Substitutions in a nanobody against a Vibrio glycerol dehydratase reactivase subunit

The target was a glycerol dehydratase reactivase beta/small subunit family protein from Vibrio.

Target sequence: MINASENSPCIYLWHTTATLLDRWLPVLHGIEEEGIPVKTSHRANYELNANASEAARLSALGVGIACDETTVVLQQKNLDQNHPLFRITNSETTSYKELKVLGHNAARLVKGLPFK

Starting nanobody, numbered sequentially rather than by an antibody scheme: QVQLVESGGGLVQAGGSLRLSCAASGRTSSINAIGWFRQAPGKEREIVGAIFWPIRYTYYADSVRGRVTISRDYAQNTVYLQMNSLKPEDTAVYYCAALDPSGTYNPLSISSYDYWGQGTQVTVSS

Backbone model:
């Protein structure tokens, strides 16, 4: 029963850092609040637009996220890898709320709902 | 490099409807999103909603959700804002703006929008 859900379709979030940085946890919180599964993985390649596009194409839900130390990118599988939907650098003005909304909107892409 | 021209504003009674148009021209091929914004007298400019190119996803601010619809005519390169059930507090100058992605950007943030139209006045009488 539990093992059947391990292969469930999910949004992929790939991070170039060895572990996912705490600054990106609000993105996961937003996805979780929408009820969509997300799987995180380390990928050493630091080309974020390419990573987000590939994550989106490998995701059965068609949505991929890539992040490094400062920047998070949200992408949908059918879009040009050079022009992702969102590319947000975490500056001192980037809030928890803004990053959580990004997570909500990743899930809303899956659901076909308008962005929040 | 991108020119935006709003039209369709005017005077309407409360409860009425109005459709605004935003005609885009110039180098529009890289535009990521078109947003509608408004500024009431003495207030800061605020987002009304946005439409994303090319997947046609939309965003609406809470204050207008359920009363407005944003759509696009690809053949005319025009974005529309359909506003229904208008209230006096909807009185404002309405602007369309275009986001040309470079570096960092968030289509839900006014600071990410690069090109702006001149605005069109909407006045809702009680």
């Amino acid at each position: 029963m539990i093992n059947a859900s391990e292969n469930s379709p999910c949004i992929y979030l790939w991070h170039t850092t060895a572990t996912l940085l705490d600054r990106w946890l609000p993105v996961l919180h937003g996805i979780e609040e929408e009820g969509i599964p997300v799987k995180t993985s380390h990928r050493a390649n630091y080309e974020l637009n390419a990573n987000a596009s590939e994550a989106a194409r490998l995701s059965a839900l068609g949505v991929g996220i890539a992040c490094d130390e400062t920047t998070v990118v949200l992408q949908q599988k059918n879009l040009d890898q050079n022009h992702p939907l969102f590319r947000i650098t975490n500056s001192e003005t980037t809030s928890y709320k803004e990053l959580k909304v990004l997570g909500h909107n990743a899930a809303r892409l899956v659901k076909g709902l308008p962005f929040k | 490099q991108v020119q935006l021209v709003e039209s369709g504003g005017g005077l309407v009674q409360a409860g009425g409807s109005l459709r605004l148009s935003c005609a885009a021209s110039g180098r529009t091929s890289s535009i990521n999103a078109i947003g509608w914004f408004r500024q009431a007298p003495g207030k800061e400019r605020e987002i009304v909603g946005a439409i994303f190119w090319p997947i046609r996803y939309t965003y609406y601010a809470d204050s207008v959700r359920g009363r407005v619809t944003i759509s696009r005519d690809y053949a005319q390169n025009t974005v529309y804002l359909q506003m229904n059930s208008l209230k006096p507090e909807d009185t404002a100058v309405y602007y369309c703006a275009a986001l040309d992605p470079s570096g960092t950007y968030n289509p839900l943030s006014i600071s990410s929008y690069d090109y702006w139209g001149q605005g069109t006045q909407v006045t809702v009488s009680s």

No binding experiment underlies these results; the structures and outcomes alike are predictions.

Affinity after Y105->E was predicted to stand far below that of the starting design, the current lead. In CDR3, Y105 had packed against the target's strand residues F86 and R87, hydrogen-bonded to the backbone of P84, and paired backbone to backbone with R87. The glutamate design could not be placed on the target with confidence. A short, charged side chain probably could replace neither the ring's packing nor the tyrosine's reach.

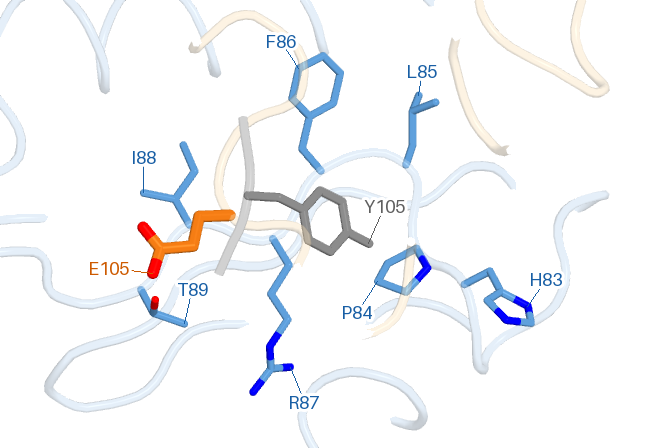
Y105->E beside target residues P84, F86 and R87, with the old side chain gray, the new one orange and the target's residues blue. Only one of the repeated predictions is pictured each time, with dashes for its possible hydrogen bonds; a bond that most other predictions lack is treated as absent in the text.

With Y59->E, the binder was modelled as much looser than the current lead. This CDR2 tyrosine had rested on F115 and K116 at the target's C-terminus. Glutamate might in principle pair with the lysine, but no reliable complex emerged. The position seemed to need a broad nonpolar face more than a complementary charge.

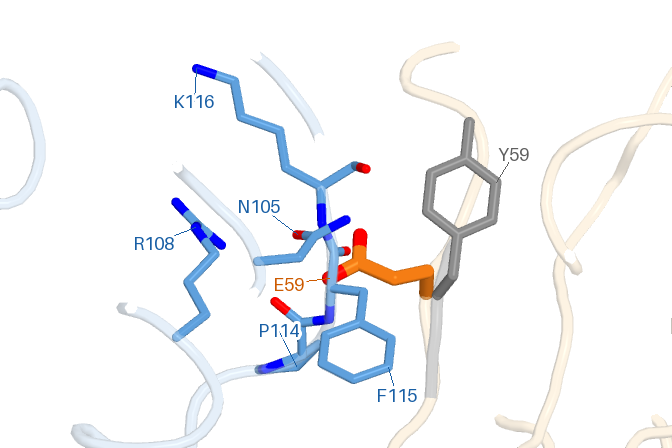
Y59->E overlaid on the earlier design's pose, near target residues F115 and K116.

The L108->G mutant showed sharply diminished binding in the prediction. L108, in CDR3, had packed on the target's F86, and the design had no dependable binding mode without it. Glycine removes the side chain and frees the backbone, so both lost hydrophobic contact and a floppier loop may have contributed.

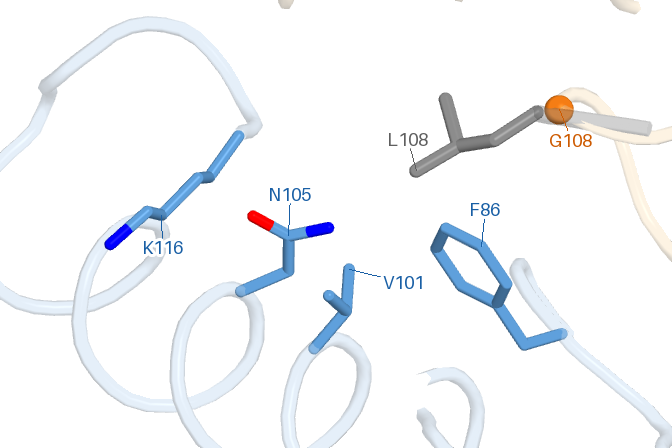
L108->G overlaid on the earlier design's pose, near target residues F86, V101 and N105.

Per the model, Y105->F severely impaired recognition of the target. Phenylalanine kept the ring that had lain against the target's F86 and R87, yet the placement of the binder became uncertain. Only the hydroxyl was missing, which suggested that the tyrosine's hydrogen bond to the target's P84 backbone was important and that an aromatic ring alone was insufficient here.

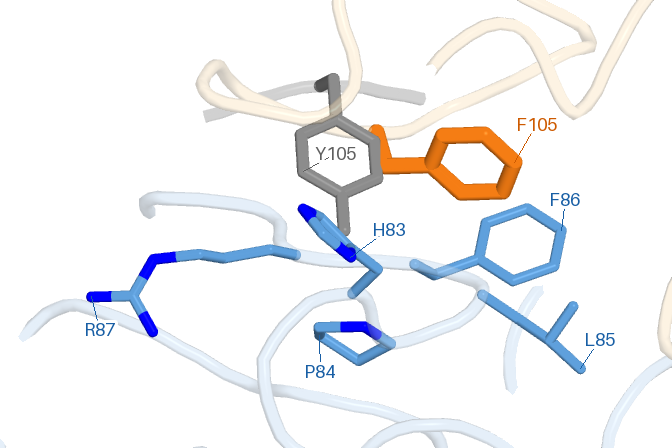
Y105->F overlaid on the earlier design's pose, near target residues P84, F86 and R87.

Y59->N modified the binder in CDR2, and its computed affinity fell steeply. No convincing complex was obtained. Asparagine is neutral, so the earlier result with glutamate was unlikely to be a matter of charge alone. Both polar side chains lack the flat surface that tyrosine had offered to the target's F115 and K116.

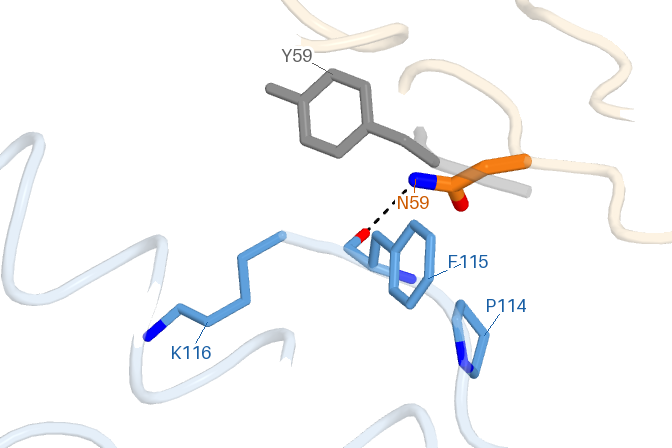
Y59->N near target residues P114, F115 and K116.

Next came F52->V + Y59->M, which was predicted to hurt binding badly. The binder's F52, in CDR2, had packed against both F86 and F115 of the target, while Y59 had covered F115 and K116. The replacements were hydrophobic, but the design found no well-defined position. Losing aromatic surface was a plausible cause, though the effect could not be divided between the substitutions.

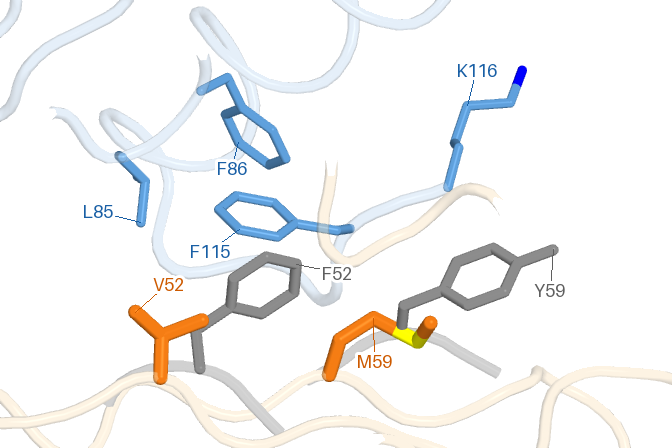
F52->V + Y59->M near target residues L85, F86, F115 and K116.

After G103->M, predicted affinity lay far below that of the current lead. G103 had used its backbone to hydrogen-bond with the target's R87, and the methionine design gave no trustworthy complex. That contact did not by itself explain a need for glycine. One possibility was that CDR3 adopts a backbone shape here that a residue with a side chain finds difficult.

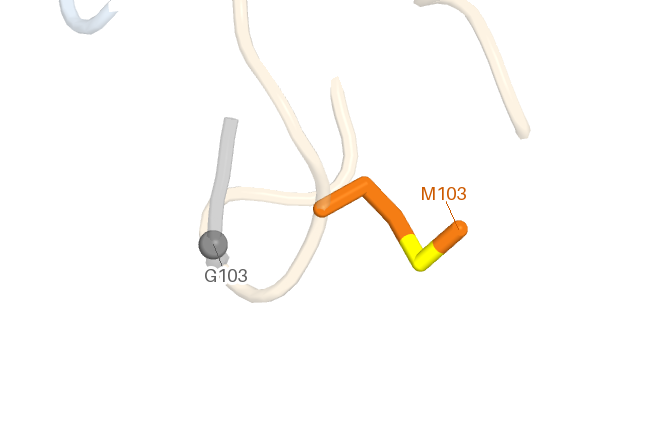
G103->M overlaid on the earlier design's pose, with no target residue close enough to be drawn.

The N106->H design was likely a much looser binder than the current lead, by computation. In CDR3, N106 had packed on the target's F86 and I88 while hydrogen-bonding to E98 on a helix. With histidine, the binding mode was unresolved. Histidine can also donate a hydrogen bond, but its larger ring may not have suited a spot where the compact amide served both strand and helix.

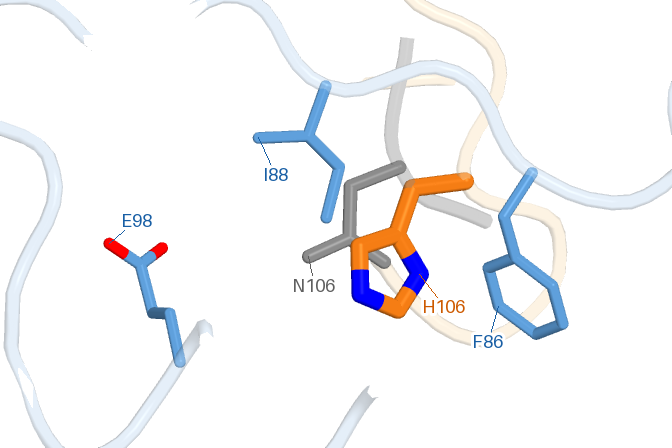
N106->H near target residues F86, I88 and E98.

In the P54->K mutant, predicted target binding was greatly enhanced, and this became the current lead. The CDR2 proline had packed on the target's loop residue L79, which lysine only grazed, so the direct contact did not explain the gain. Elsewhere, the binder's N32 gained a hydrogen bond to the target's L85 backbone, and Y105 now packed on the target's P84. Removing the proline's constraint may have let the binder settle more closely.

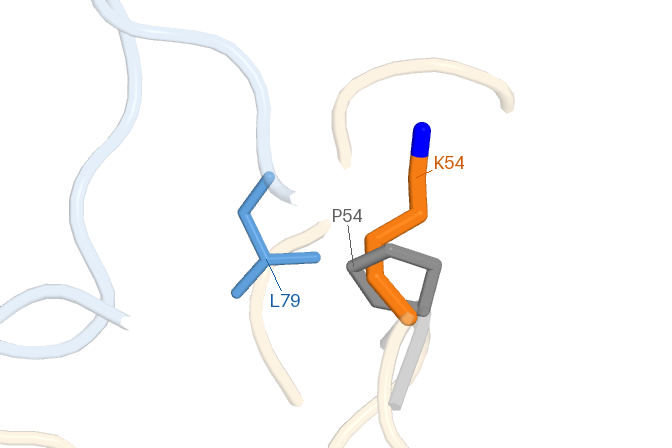
P54->K near target residue L79.

According to the model, L108->W strongly impaired recognition relative to the new lead. Leucine had packed on the target's F86, whereas the tryptophan design could not be positioned reliably. The indole was probably too bulky for the space. Taken with the glycine result, this pointed to a need for a hydrophobic side chain of moderate size.

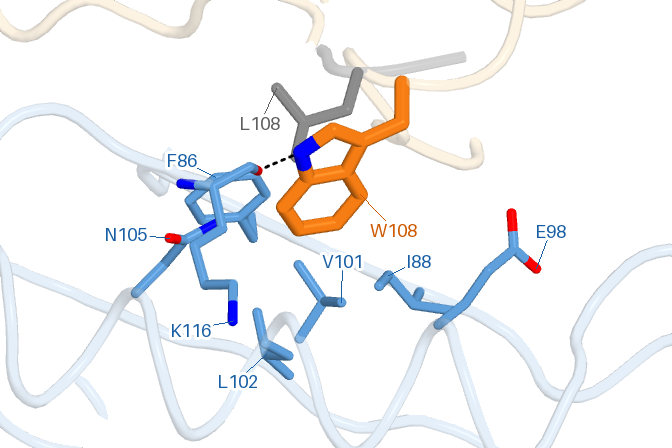
L108->W near target residues F86, I88, V101 and L102.

S109->K altered CDR3, and the binder's predicted affinity rose. The serine had made no consistent contact with the target, while lysine formed a salt bridge with the target's E98. Its length and positive charge apparently put an idle position to use against an acidic group that the binder's N106 already engaged. The current lead now carried P54->K + S109->K.

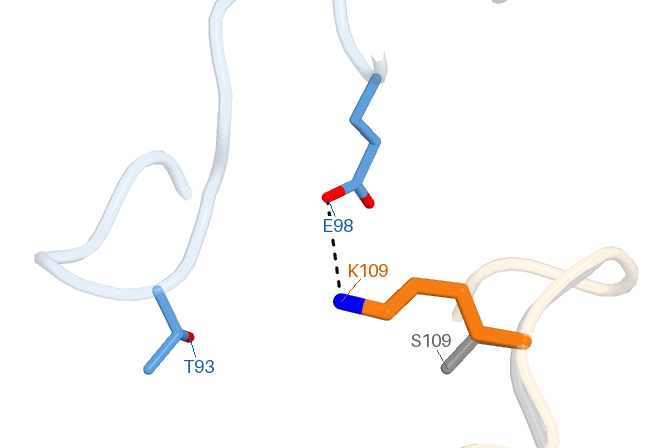
S109->K near target residues T93 and E98.

The next substitution, Y105->S, was expected from the modelling to hurt binding greatly. Serine kept the backbone pairing with the target's R87 but lost the packing on P84, F86 and R87 and the hydrogen bond to P84. Its neighbours suffered too: G103 lost its bond to the target's R87, and T104 lost its packing on I88 and its bond to T89. A hydroxyl without the ring to carry it seemed unable to keep this stretch of CDR3 seated.

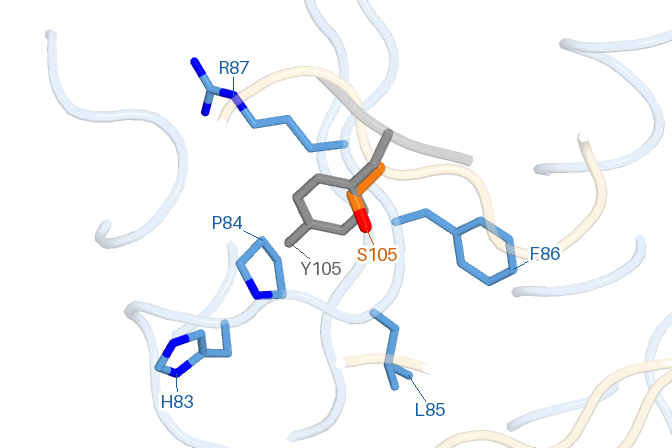
Y105->S near target residues P84, F86 and R87.

Affinity after K54->P + Y59->W was computed to be far below that of the current lead. The restored proline packed on the target's L79 again, and tryptophan kept the packing on F115 and K116 while adding hydrogen bonds to their backbones. However, the binder's N32 lost its bond to the target's L85, F52 left F86, and T58 lost its backbone pairing with F115. Local gains thus came with losses across the interface. Since the pair also reversed a favorable substitution, the decline could not be pinned on tryptophan.

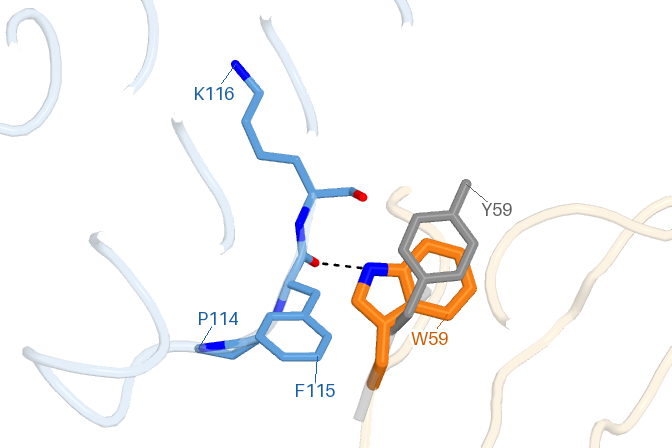
Y59->W near target residues P114, F115 and K116.

With P107->Q, the binder was predicted to be far looser than the current lead. This CDR3 proline had packed on the target's F86, and the glutamine design yielded no credible complex. A flexible, polar side chain probably gave up both the nonpolar contact and the rigidity that held the neighbouring N106 and L108 in place.

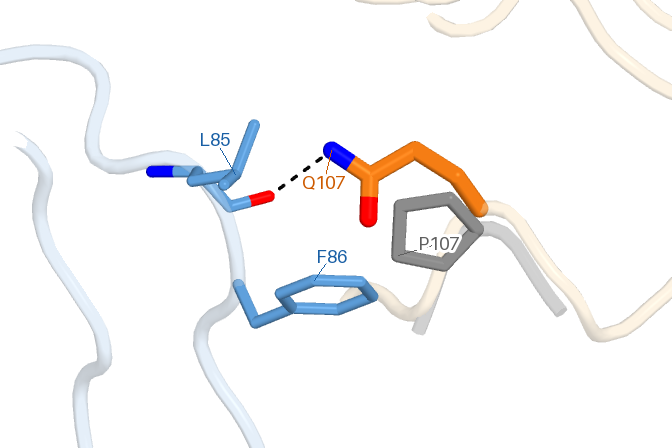
P107->Q near target residues L85 and F86.

The Y57->Q + T104->V mutant had enhanced binding in the model, and both substitutions joined the current lead. In CDR2, Y57 had hydrogen-bonded to the backbone of the target's L109 and packed on L109, G112, L113 and F115. Glutamine engaged just F115, through packing and a hydrogen bond to its backbone. In CDR3, T104 had packed on the target's I88 and T89 and hydrogen-bonded to T89, whereas valine packed on R87.

The narrower contacts did not readily explain the improvement. Glutamine may have suited the backbone of the target's tail, and valine the nonpolar stem of the arginine. Neither was tested alone, so the credit belonged to the pair.

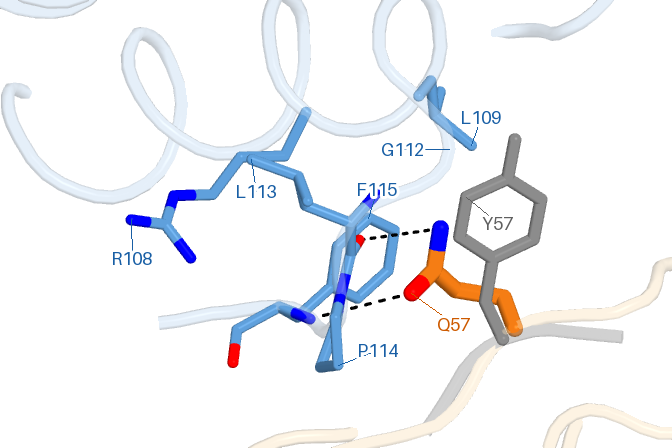
Y57->Q near target residues L109, G112, L113 and F115.

Per the model, Y105->V + K109->N greatly impaired recognition of the target. Valine kept the packing on the target's F86 and R87 and the backbone pairing with R87, but lost both contacts with P84. Asparagine only brushed the target's E98, where lysine had formed a salt bridge. The binder's Q57 gained packing on the target's P114, while N32 lost its bond to L85 and V104 came away from R87. Each substitution removed a polar anchor, so either or both could have caused the decline.

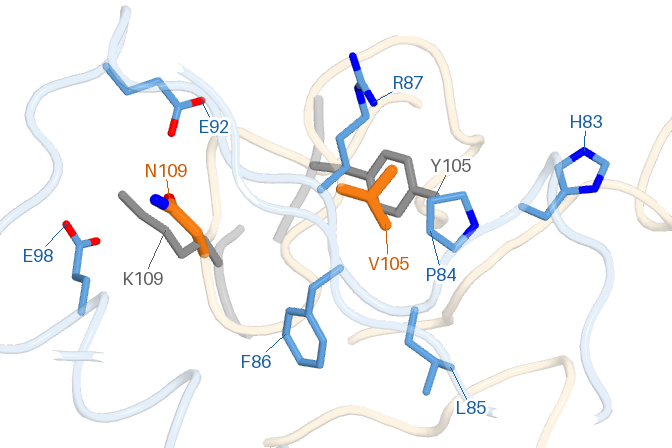
Y105->V + K109->N near target residues P84, F86, R87 and E98.

Y59->F changed the binder by a single hydroxyl, and its predicted affinity held about steady. Phenylalanine packed on the target's F115 and K116 just as tyrosine had. The ring therefore appeared to do the work here, unlike at binder position 105, where the same swap had been costly. The current lead kept its tyrosine.

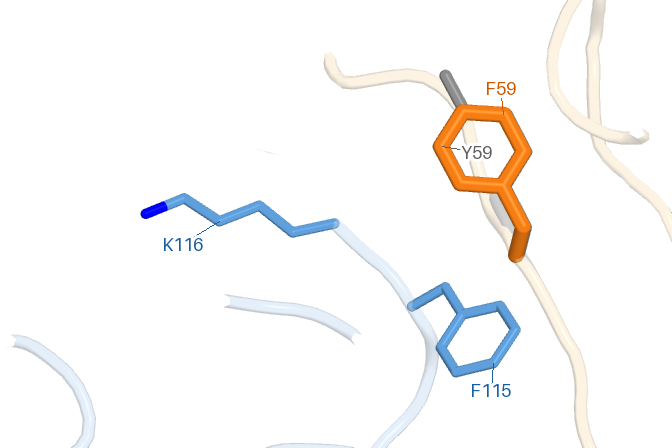
Y59->F near target residues F115 and K116.

As for N32->F, it made little difference to computed binding and was not carried forward. In CDR1, asparagine had hydrogen-bonded to the backbones of the target's P84 and L85, whereas phenylalanine packed on H83, P84 and L85. The binder's L108 also gained packing on the target's F115, while Q57 lost its bond to the F115 backbone. The added nonpolar contact seemed roughly to offset the lost hydrogen bonds.

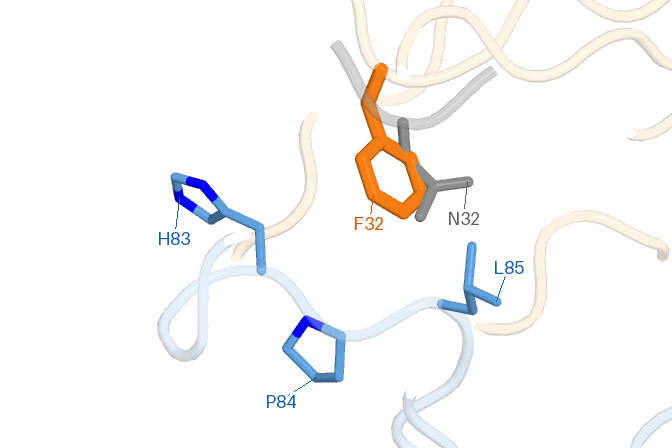
N32->F near target residues H83, P84 and L85.

The best design overall carried P54->K + Y57->Q + T104->V + S109->K. It had a confidently modelled interface and was predicted to bind far better than the starting nanobody.

Final sequence: QVQLVESGGGLVQAGGSLRLSCAASGRTSSINAIGWFRQAPGKEREIVGAIFWKIRQTYYADSVRGRVTISRDYAQNTVYLQMNSLKPEDTAVYYCAALDPSGVYNPLKISSYDYWGQGTQVTVSS

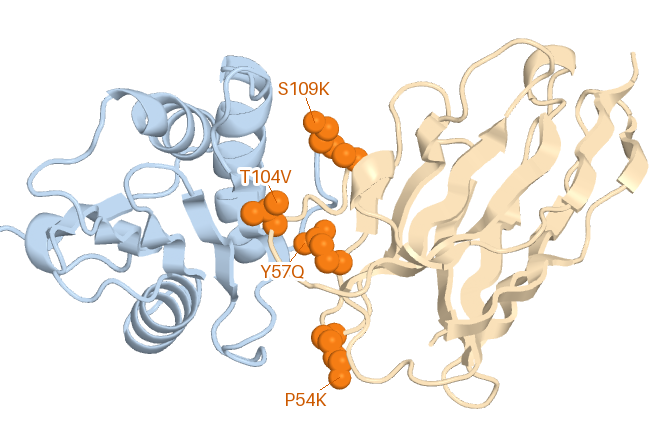
The final complex, with the target pale blue, the binder pale orange and the side chains that differ from the start as orange spheres.

The predictions favored a binder that surrounded the target's F86 with F52, Y105, N106, P107 and L108 and paired its CDR3 backbone with R87. Binder position 105 needed tyrosine, apparently for both its ring and its hydroxyl, and position 108 a medium-sized hydrophobe. G103, N106 and P107 were best left alone, although each was tested against only one alternative. The target's E98 was well served by asparagine at 106 and a long, positive side chain at 109.

At the target's tail, the predictions favored tyrosine or phenylalanine at binder position 59 against F115 and K116, with T58 pairing with the F115 backbone. Lysine was preferred to proline at 54, glutamine at 57 and valine at 104 helped as a pair, and position 32 accepted either an amide or an aromatic ring. The changes to avoid were glutamate or asparagine at 59, removing the ring or hydroxyl at 105, and shrinking, enlarging or making more polar the side chains fitted around the target's F86.